# Reading a nanobody's interface with thioredoxin, swap by swap

The target is a bacterial thioredoxin, a small protein that reduces disulfide bonds in other proteins.

Target sequence: MSDKVLHINDEQFDHEVLNSDKPVLVDFWANWCGPCKMIGPFIEELAEELPDVKFVKVDIDQNSTVATKLGVMSIPNLVLFKNGEIINRQIGALPKNELKAFIENSLN

Starting nanobody sequence: EVQLVESGGGVVQPGGSLRLSCAASGFTFSGPAGYWYRQAAGIERELIARISSGGTAFYVDSVKGRFTISRDNSENTMYLQMNSLRAEDTGLYYCAKYALDSSGNRYVRIWGQGTLVTVSS

Structure prediction before any mutation:
Amino acid sequence: MSDKVLHINDEQFDHEVLNSDKPVLVDFWANWCGPCKMIGPFIEELAEELPDVKFVKVDIDQNSTVATKLGVMSIPNLVLFKNGEIINRQIGALPKNELKAFIENSLN
Amino acid sequence: EVQLVESGGGVVQPGGSLRLSCAASGFTFSGPAGYWYRQAAGIERELIARISSGGTAFYVDSVKGRFTISRDNSENTMYLQMNSLRAEDTGLYYCAKYALDSSGNRYVRIWGQGTLVTVSS
Repeated sequence: MSDKVLHINDEQFDHEVLNSDKPVLVDFWANWCGPCKMIGPFIEELAEELPDVKFVKVDIDQNSTVATKLGVMSIPNLVLFKNGEIINRQIGALPKNELKAFIENSLN
Repeated sequence: EVQLVESGGGVVQPGGSLRLSCAASGFTFSGPAGYWYRQAAGIERELIARISSGGTAFYVDSVKGRFTISRDNSENTMYLQMNSLRAEDTGLYYCAKYALDSSGNRYVRIWGQGTLVTVSS
């Protein structure tokens, strides 16, 4: 389990995501979601490979407020924040190399 | 075809009870969380109850102690037992549930068409 992927609840979202000095990738997921679990290891690996990006997971089965506010209607839902604003989204599972490209292309 | 169909709405006196059903077809019911929303005239749908994949229930304050969400995976059905109904409970009641899409790469929230509950004297 990587120390670099932070699991947060609804109450932590503003501090950990919106007020972050780094870009933040937020993974909205649930334990019953097979595709979400398939990309979990990729998220952990990318957190090690991309230290300038903060990686955060929100379990929508336990935390519904932020997901509802952001219009999350499908999971996995990967939302990239920069300076408190959404700059891109990826919906659905991807291979690791495509997920890495998604993050890098969105930030460059 | 993936569908949710609500039933059990109707007209009821204040203090009365109704049991809503949400039947799923065309997808595997087990695992994903289930939701009940309601929509009063002129306002956005509001979440009123959620049942997690493990069966843990959440309720908004306005319905706590009066409403009970449950599910029966063998019947592919989720329920909302509504007791001690009040005029402010009037509205369209929608169920929602996540279903795996045809690609297998994501779960998508799907909705029923709604069932009307009217609480009036």

The site on the target takes in Trp32 through Pro35, the stretch from Ile60 to Thr68, the loop from Val72 to Pro76, and the area around Ile91. Residues are numbered sequentially along each chain, without an antibody scheme. All structures here, and all verdicts on binding, are computed rather than measured. Each step makes one or more swaps in the running best, which begins as the starting nanobody.

## Step 1: Position 105

Does tyrosine in place of Asn105, in the binder's CDR3 loop, leave the target bound more firmly?

Prediction: No, about as firmly, so the running best stays. Both residues bond backbone to backbone with target Ala93, which needs no particular side chain. Tyrosine adds packing against Ala93, while binder Tyr107 loses a hydrogen bond to target Ser74.

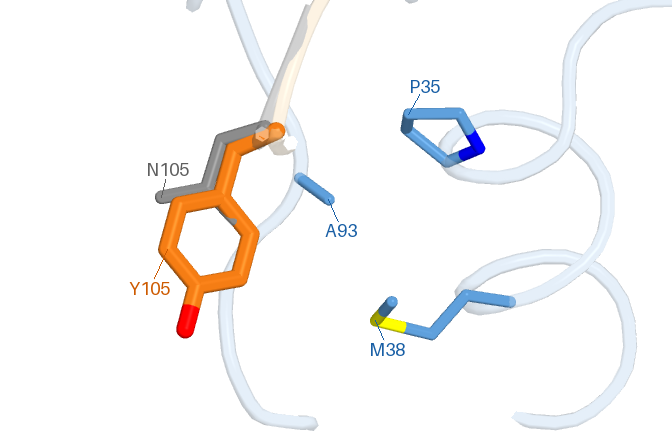
Tyrosine (orange) in place of Asn105 (gray), with target Pro35, Met38 and Ala93 (blue). In every panel, a dashed line is a polar contact in that particular model; the text goes by what most predictions agree on, which may be fewer bonds.

## Step 2: Position 108

What is your verdict on leucine in place of Val108 in CDR3: tighter, looser or the same binding?

Prediction: About the same, and valine stays. Either side chain only grazes target Met73 and Ser74. Binder Arg50 gains contacts with target Gln62, to no evident benefit.

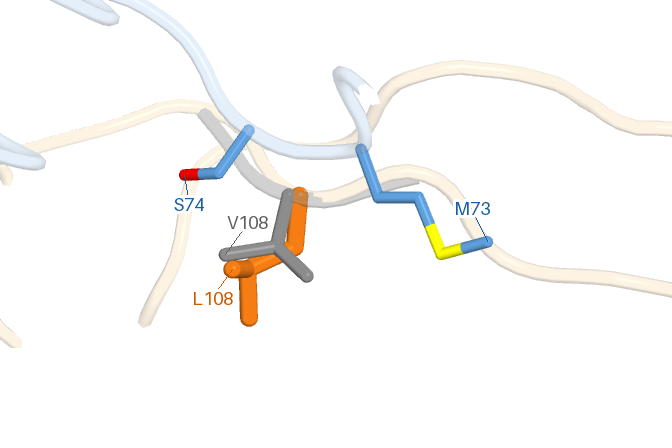
Leucine in place of Val108, with target Met73 and Ser74.

## Step 3: Position 106

Would leucine in place of Arg106 in CDR3 tighten or loosen the grip?

Prediction: Tighten it, making this the running best. Arginine rests against target Ile91 alone, whereas leucine also reaches Ser74 and Ile75. A nonpolar side chain plausibly suits these isoleucines, but other shifts may matter too: binder Arg50 now packs against target Asp61 and Gln62, and binder Ser52 against Asp61. Binder Tyr107 loses its bond to target Ser74.

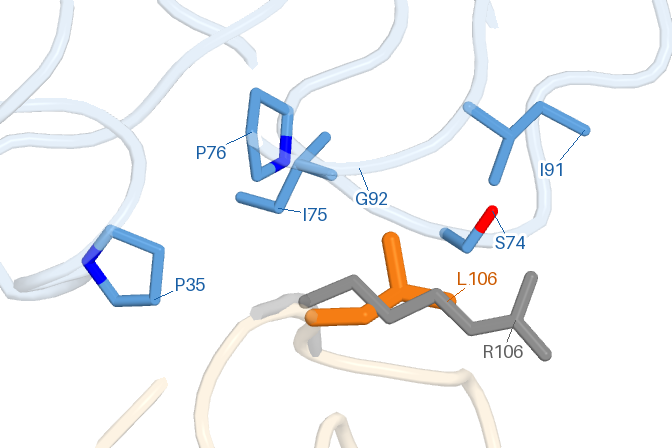
Leucine in place of Arg106, with target Ser74, Ile75 and Ile91.

## Step 4: Position 109

What happens to binding when CDR3 carries glutamine in place of Arg109?

Prediction: Binding probably deteriorates sharply, and the swap is set aside. Arginine lies against target Met73 and pairs with its backbone. The variant cannot be placed reliably, and since glutamine could make the same backbone bond, the contacts leave the drop unexplained.

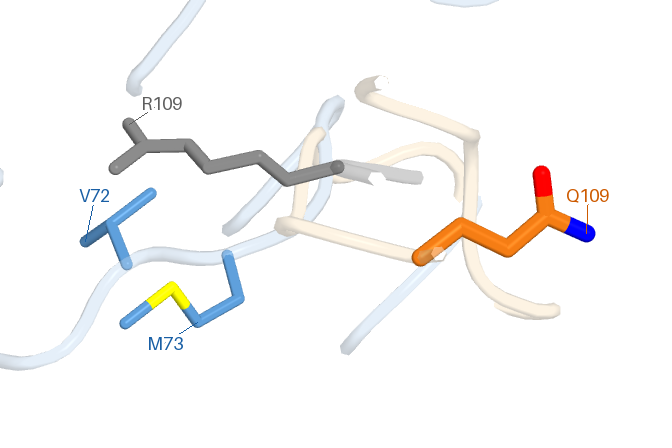
Glutamine in place of Arg109, overlaid on the earlier pose, with target Val72 and Met73.

## Step 5: Positions 52 and 107

With methionine in place of Ser52 in CDR2 and lysine in place of Tyr107 in CDR3, does the binder gain or lose affinity?

Prediction: It loses a great deal, and neither swap is kept. Ser52 sits against target Asp61, while Tyr107 covers target Trp32, Cys33 and Pro35 and pairs with the backbone of Ile75. No dependable arrangement emerges for the variant. Charged lysine may be a poor substitute for a ring on this nonpolar patch, though the bulkier methionine could also be responsible.

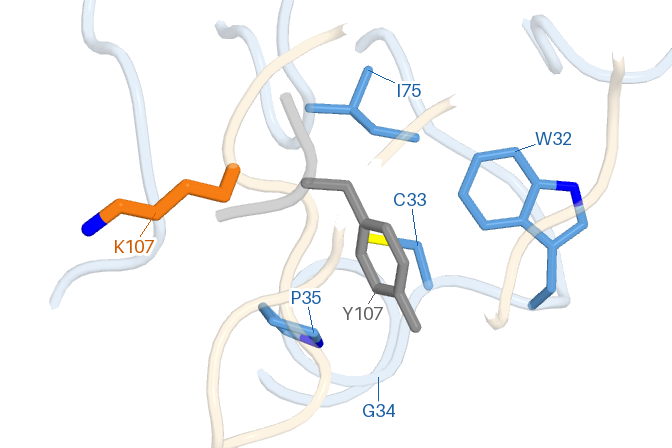
Lysine in place of Tyr107, overlaid on the earlier pose, with target Trp32, Cys33, Pro35 and Ile75.

## Step 6: Positions 106 and 109

Is the target held more firmly with arginine in place of Leu106 and glutamine in place of Arg109?

Prediction: No, far less firmly, so the running best stands. These swaps alter the side chains that meet target Met73, Ser74, Ile75 and Ile91, and the variant's position is uncertain. The result agrees with steps 3 and 4, which favor Leu106 and Arg109 in this setting.

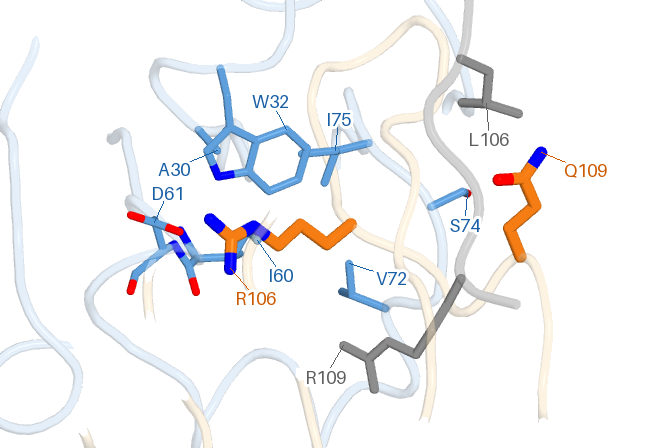
Arginine in place of Leu106 and glutamine in place of Arg109, overlaid on the earlier pose, with target Trp32, Val72, Ser74 and Ile75.

## Step 7: Positions 32 and 100

Is binding tighter, looser or the same with threonine in place of Pro32 in CDR1 and tyrosine in place of Leu100 in CDR3?

Prediction: Tighter, and both swaps carry forward. Threonine packs against target Trp32, as proline does. Tyr100 only brushes target Pro35, where leucine makes fuller contact, but binder Asn105 now meets that proline. Binder Tyr107 gains a hydrogen bond to the target's Trp32 backbone, while binder Leu106 leaves target Ile75 and Ile91. CDR3 may be settling more favorably, though neither swap can be credited alone.

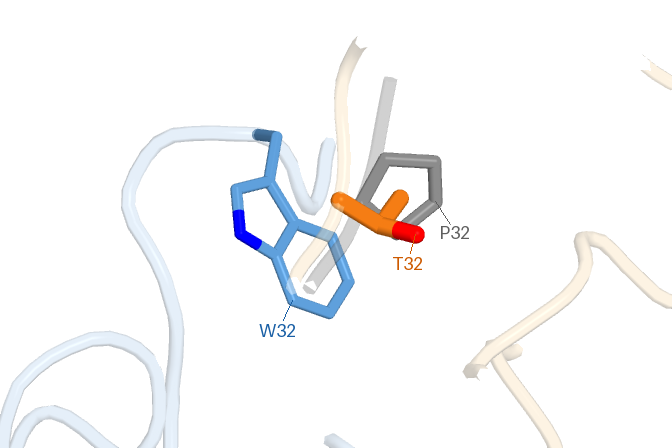
Threonine in place of binder Pro32, with target Trp32.

## Step 8: Positions 98 and 107

Would leucine in place of Tyr98 and histidine in place of Tyr107, both in CDR3, tighten or loosen the grip?

Prediction: Loosen it greatly, so both tyrosines stay. In the running best, Tyr98 touches target Trp32, Ile60, Met73, Ser74 and Ile75 and bonds to the Val72 backbone. Tyr107 lies against target Trp32, Cys33 and Ile75. The variant has no trustworthy placement. Smaller side chains may leave this largely nonpolar surface poorly covered, but their separate effects are unknown.

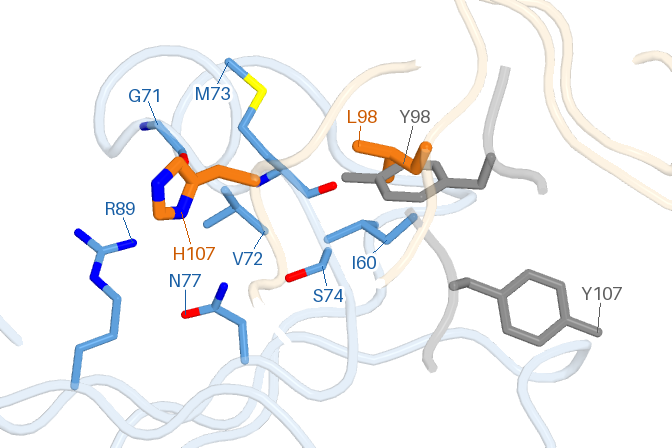
Leucine in place of Tyr98 and histidine in place of Tyr107, overlaid on the earlier pose, with target Ile60, Val72, Met73 and Ser74.

## Step 9: Positions 104 and 109

What happens to binding when CDR3 carries arginine in place of Gly104 and glutamine in place of Arg109?

Prediction: Binding probably improves greatly, and this becomes the running best. Position 104 has no lasting target contact before or after. Gln109 preserves the packing and backbone pairing with target Met73, while the hydrogen bonds from binder Arg109 and Tyr98 to target Val72 disappear.

These contacts do not explain the gain. The same glutamine fares badly in steps 4 and 6, so its effect seems to depend on context, perhaps Arg104 or the swaps from step 7.

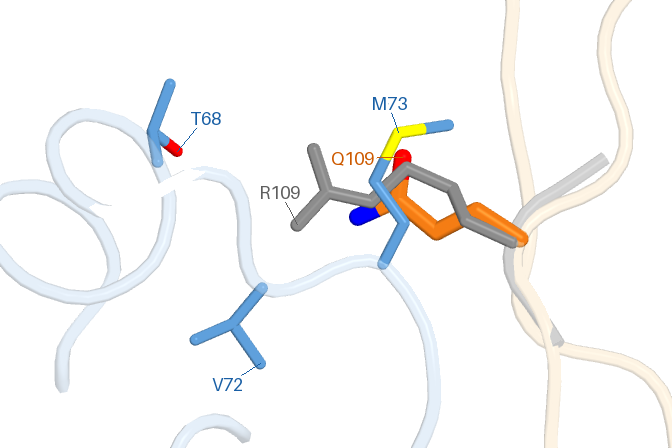
Glutamine in place of Arg109, with target Thr68, Val72 and Met73.

## Step 10: Positions 33 and 103

Is affinity gained or lost with serine in place of Ala33 in CDR1 and alanine in place of Ser103 in CDR3?

Prediction: Neither; affinity is roughly conserved, and the pair is dropped. Ala33 skims target Trp32 and Asp61, whereas serine hydrogen-bonds to Asp61. Position 103 forms no stable contact either way. The new bond may only repay the cost of taking polar groups out of water.

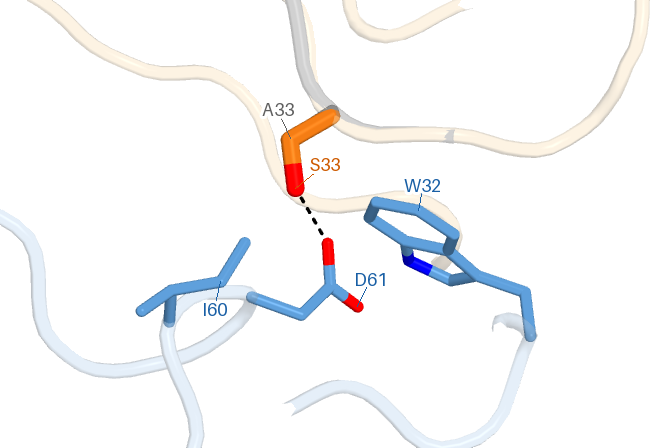
Serine in place of Ala33, with target Trp32, Ile60 and Asp61.

## Step 11: Position 102

Does tyrosine in place of Ser102 in CDR3 give a firmer hold on the target?

Prediction: No, the hold is about as firm, and serine stays. Neither residue keeps in touch with the target, so the ring apparently has nothing to add.

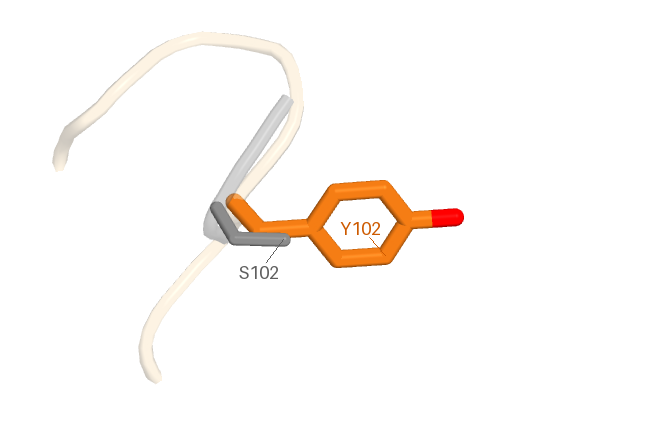
Tyrosine in place of Ser102, with no target residue near enough to draw.

## Step 12: Position 31

How would you judge leucine in place of Gly31 in CDR1: tighter, looser or the same?

Prediction: Much the same, leaving the running best unchanged. Despite its size, leucine scarcely reaches target Trp32, just like glycine. Binder Val108 loses its packing against target Ser74, at little apparent cost.

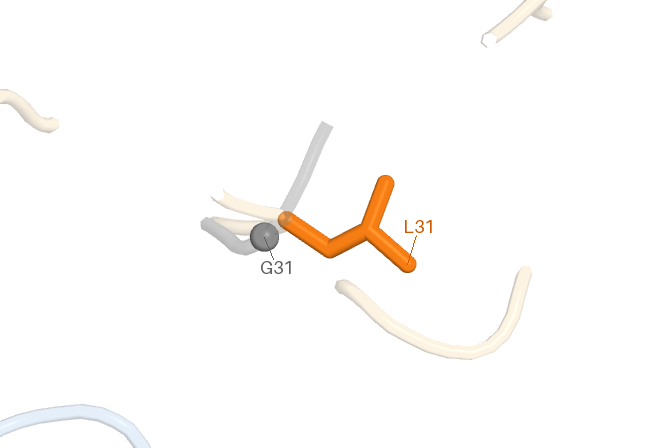
Leucine in place of Gly31, with no target residue within drawing range.

## Step 13: Position 31

Would arginine in place of Gly31 tighten or loosen the grip?

Prediction: Likely neither, so glycine remains. Arginine also makes only glancing contact with target Trp32. Tiny, nonpolar and charged residues all fare alike here, suggesting a position on the rim of the interface.

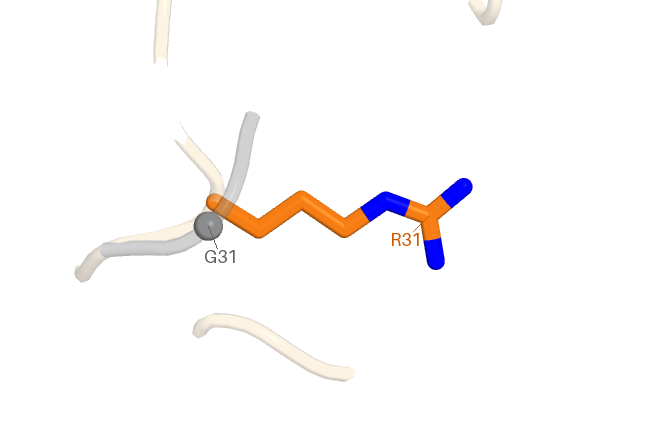
Arginine in place of Gly31, with no target residue close enough to show.

## Step 14: Positions 32 and 98

How does binding respond to tryptophan in place of Thr32 and phenylalanine in place of Tyr98?

Prediction: It probably deteriorates, and neither swap is kept. The binder's new tryptophan loses threonine's contact with target Trp32. Phe98 retains tyrosine's packing partners and adds target Ile75. Elsewhere, binder Tyr100 settles against target Pro35, but binder Arg50 loses its packing with target Asp61 and its bond to the Gln62 backbone. Tryptophan may be too bulky here, although the missing hydroxyl at position 98 could contribute.

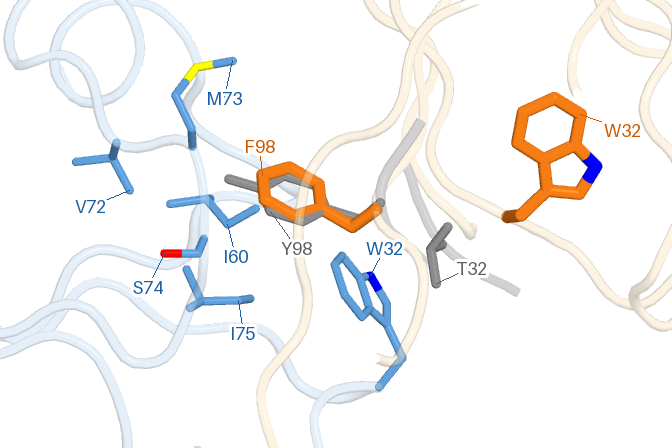
Tryptophan in place of Thr32 and phenylalanine in place of Tyr98, with target Trp32, Ile60, Met73 and Ile75.

## Step 15: Positions 33 and 50

Does the binder gain or lose affinity with glycine in place of Ala33 in CDR1 and tyrosine in place of Arg50 in CDR2?

Prediction: It loses heavily, and the running best stands. Arg50 lies along target Asp61 and Gln62, hydrogen-bonding to their backbones and to Ser64, while Ala33 hardly meets the target. The variant finds no convincing fit. Tyrosine probably cannot reproduce arginine's spread of hydrogen bonds, and glycine may also make CDR1 more flexible.

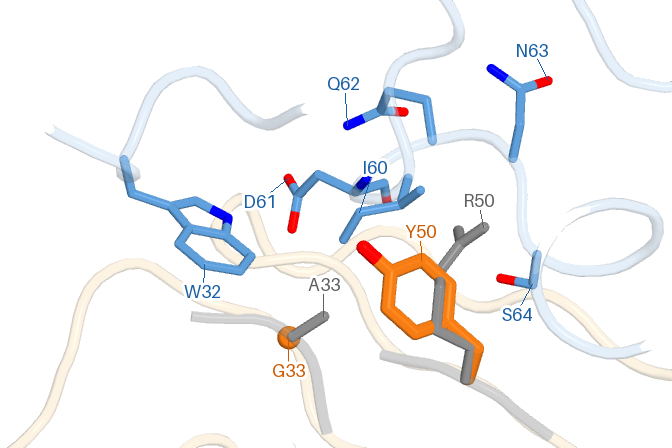
Glycine in place of Ala33 and tyrosine in place of Arg50, overlaid on the earlier pose, with target Trp32, Asp61, Gln62 and Ser64.

## Step 16: Position 50

Does methionine in place of Arg50 leave the target more firmly bound?

Prediction: No, far less firmly, and arginine stays. The binder adopts a different orientation, with Met50 against target Pro35, Met38 and Ala93 instead of Asp61, Gln62 and Ser64. Methionine's side chain is long but uncharged and donates no hydrogen bonds, so this lone swap suggests that arginine's polar tip helps anchor the binder.

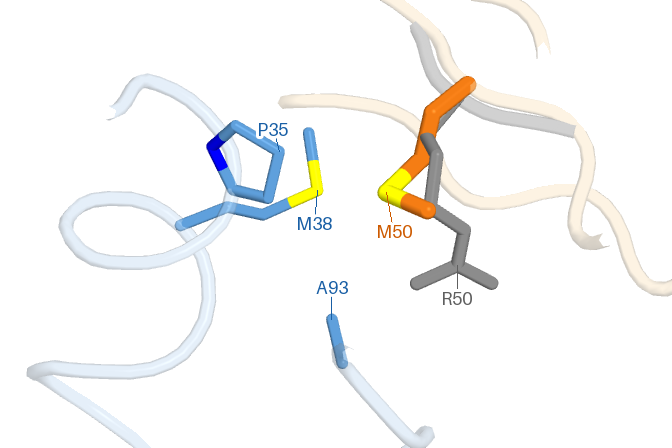
Methionine in place of Arg50, with the earlier binder overlaid on the variant's pose beside target Pro35, Met38 and Ala93.

## The resulting design

The overall best is the design from step 9, predicted to bind far better than the start. It carries threonine in place of Pro32, tyrosine in place of Leu100, arginine in place of Gly104, leucine in place of Arg106 and glutamine in place of Arg109.

Its sequence: EVQLVESGGGVVQPGGSLRLSCAASGFTFSGTAGYWYRQAAGIERELIARISSGGTAFYVDSVKGRFTISRDNSENTMYLQMNSLRAEDTGLYYCAKYAYDSSRNLYVQIWGQGTLVTVSS

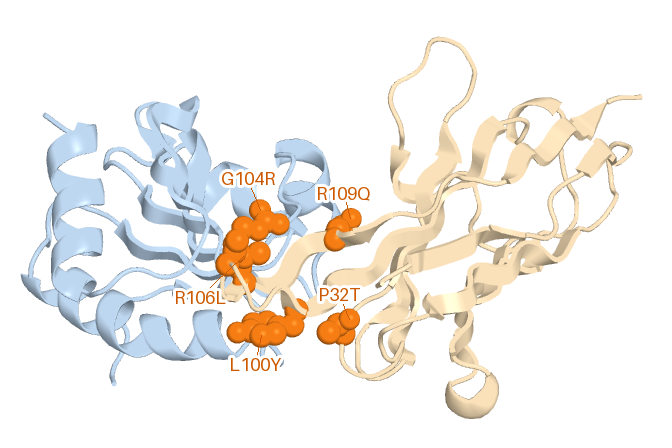
The whole final complex, with the target pale blue, the binder pale orange and side chains that differ from the start as orange spheres.

## What this target wants from a binder

The predictions favor large aromatic side chains over the nonpolar surface around target Trp32, supplied here by binder Tyr98 and Tyr107, with a compact residue such as threonine at binder position 32. Facing target Asp61, Gln62 and Ser64, they favor hydrogen-bond donors, above all binder Arg50, accompanied by Ser53.

In the confidently modelled final interface, binder Tyr107 and Gln109 also pair backbone to backbone with target Ile75 and Met73, respectively. Nonpolar framework residues add packing: Leu47 and Phe58 against target Ser64, and Trp111 against target Met73.

Leucine is favored over arginine at binder position 106. Thr32 with Tyr100, and Arg104 with Gln109, are supported only as pairs, and glutamine at 109 is risky outside that final setting. Extra bulk at binder positions 31, 102, 105 and 108 brings no predicted gain. The predictions argue most strongly against removing Arg50, and against combinations that trade Tyr98 or Tyr107 for smaller or charged side chains.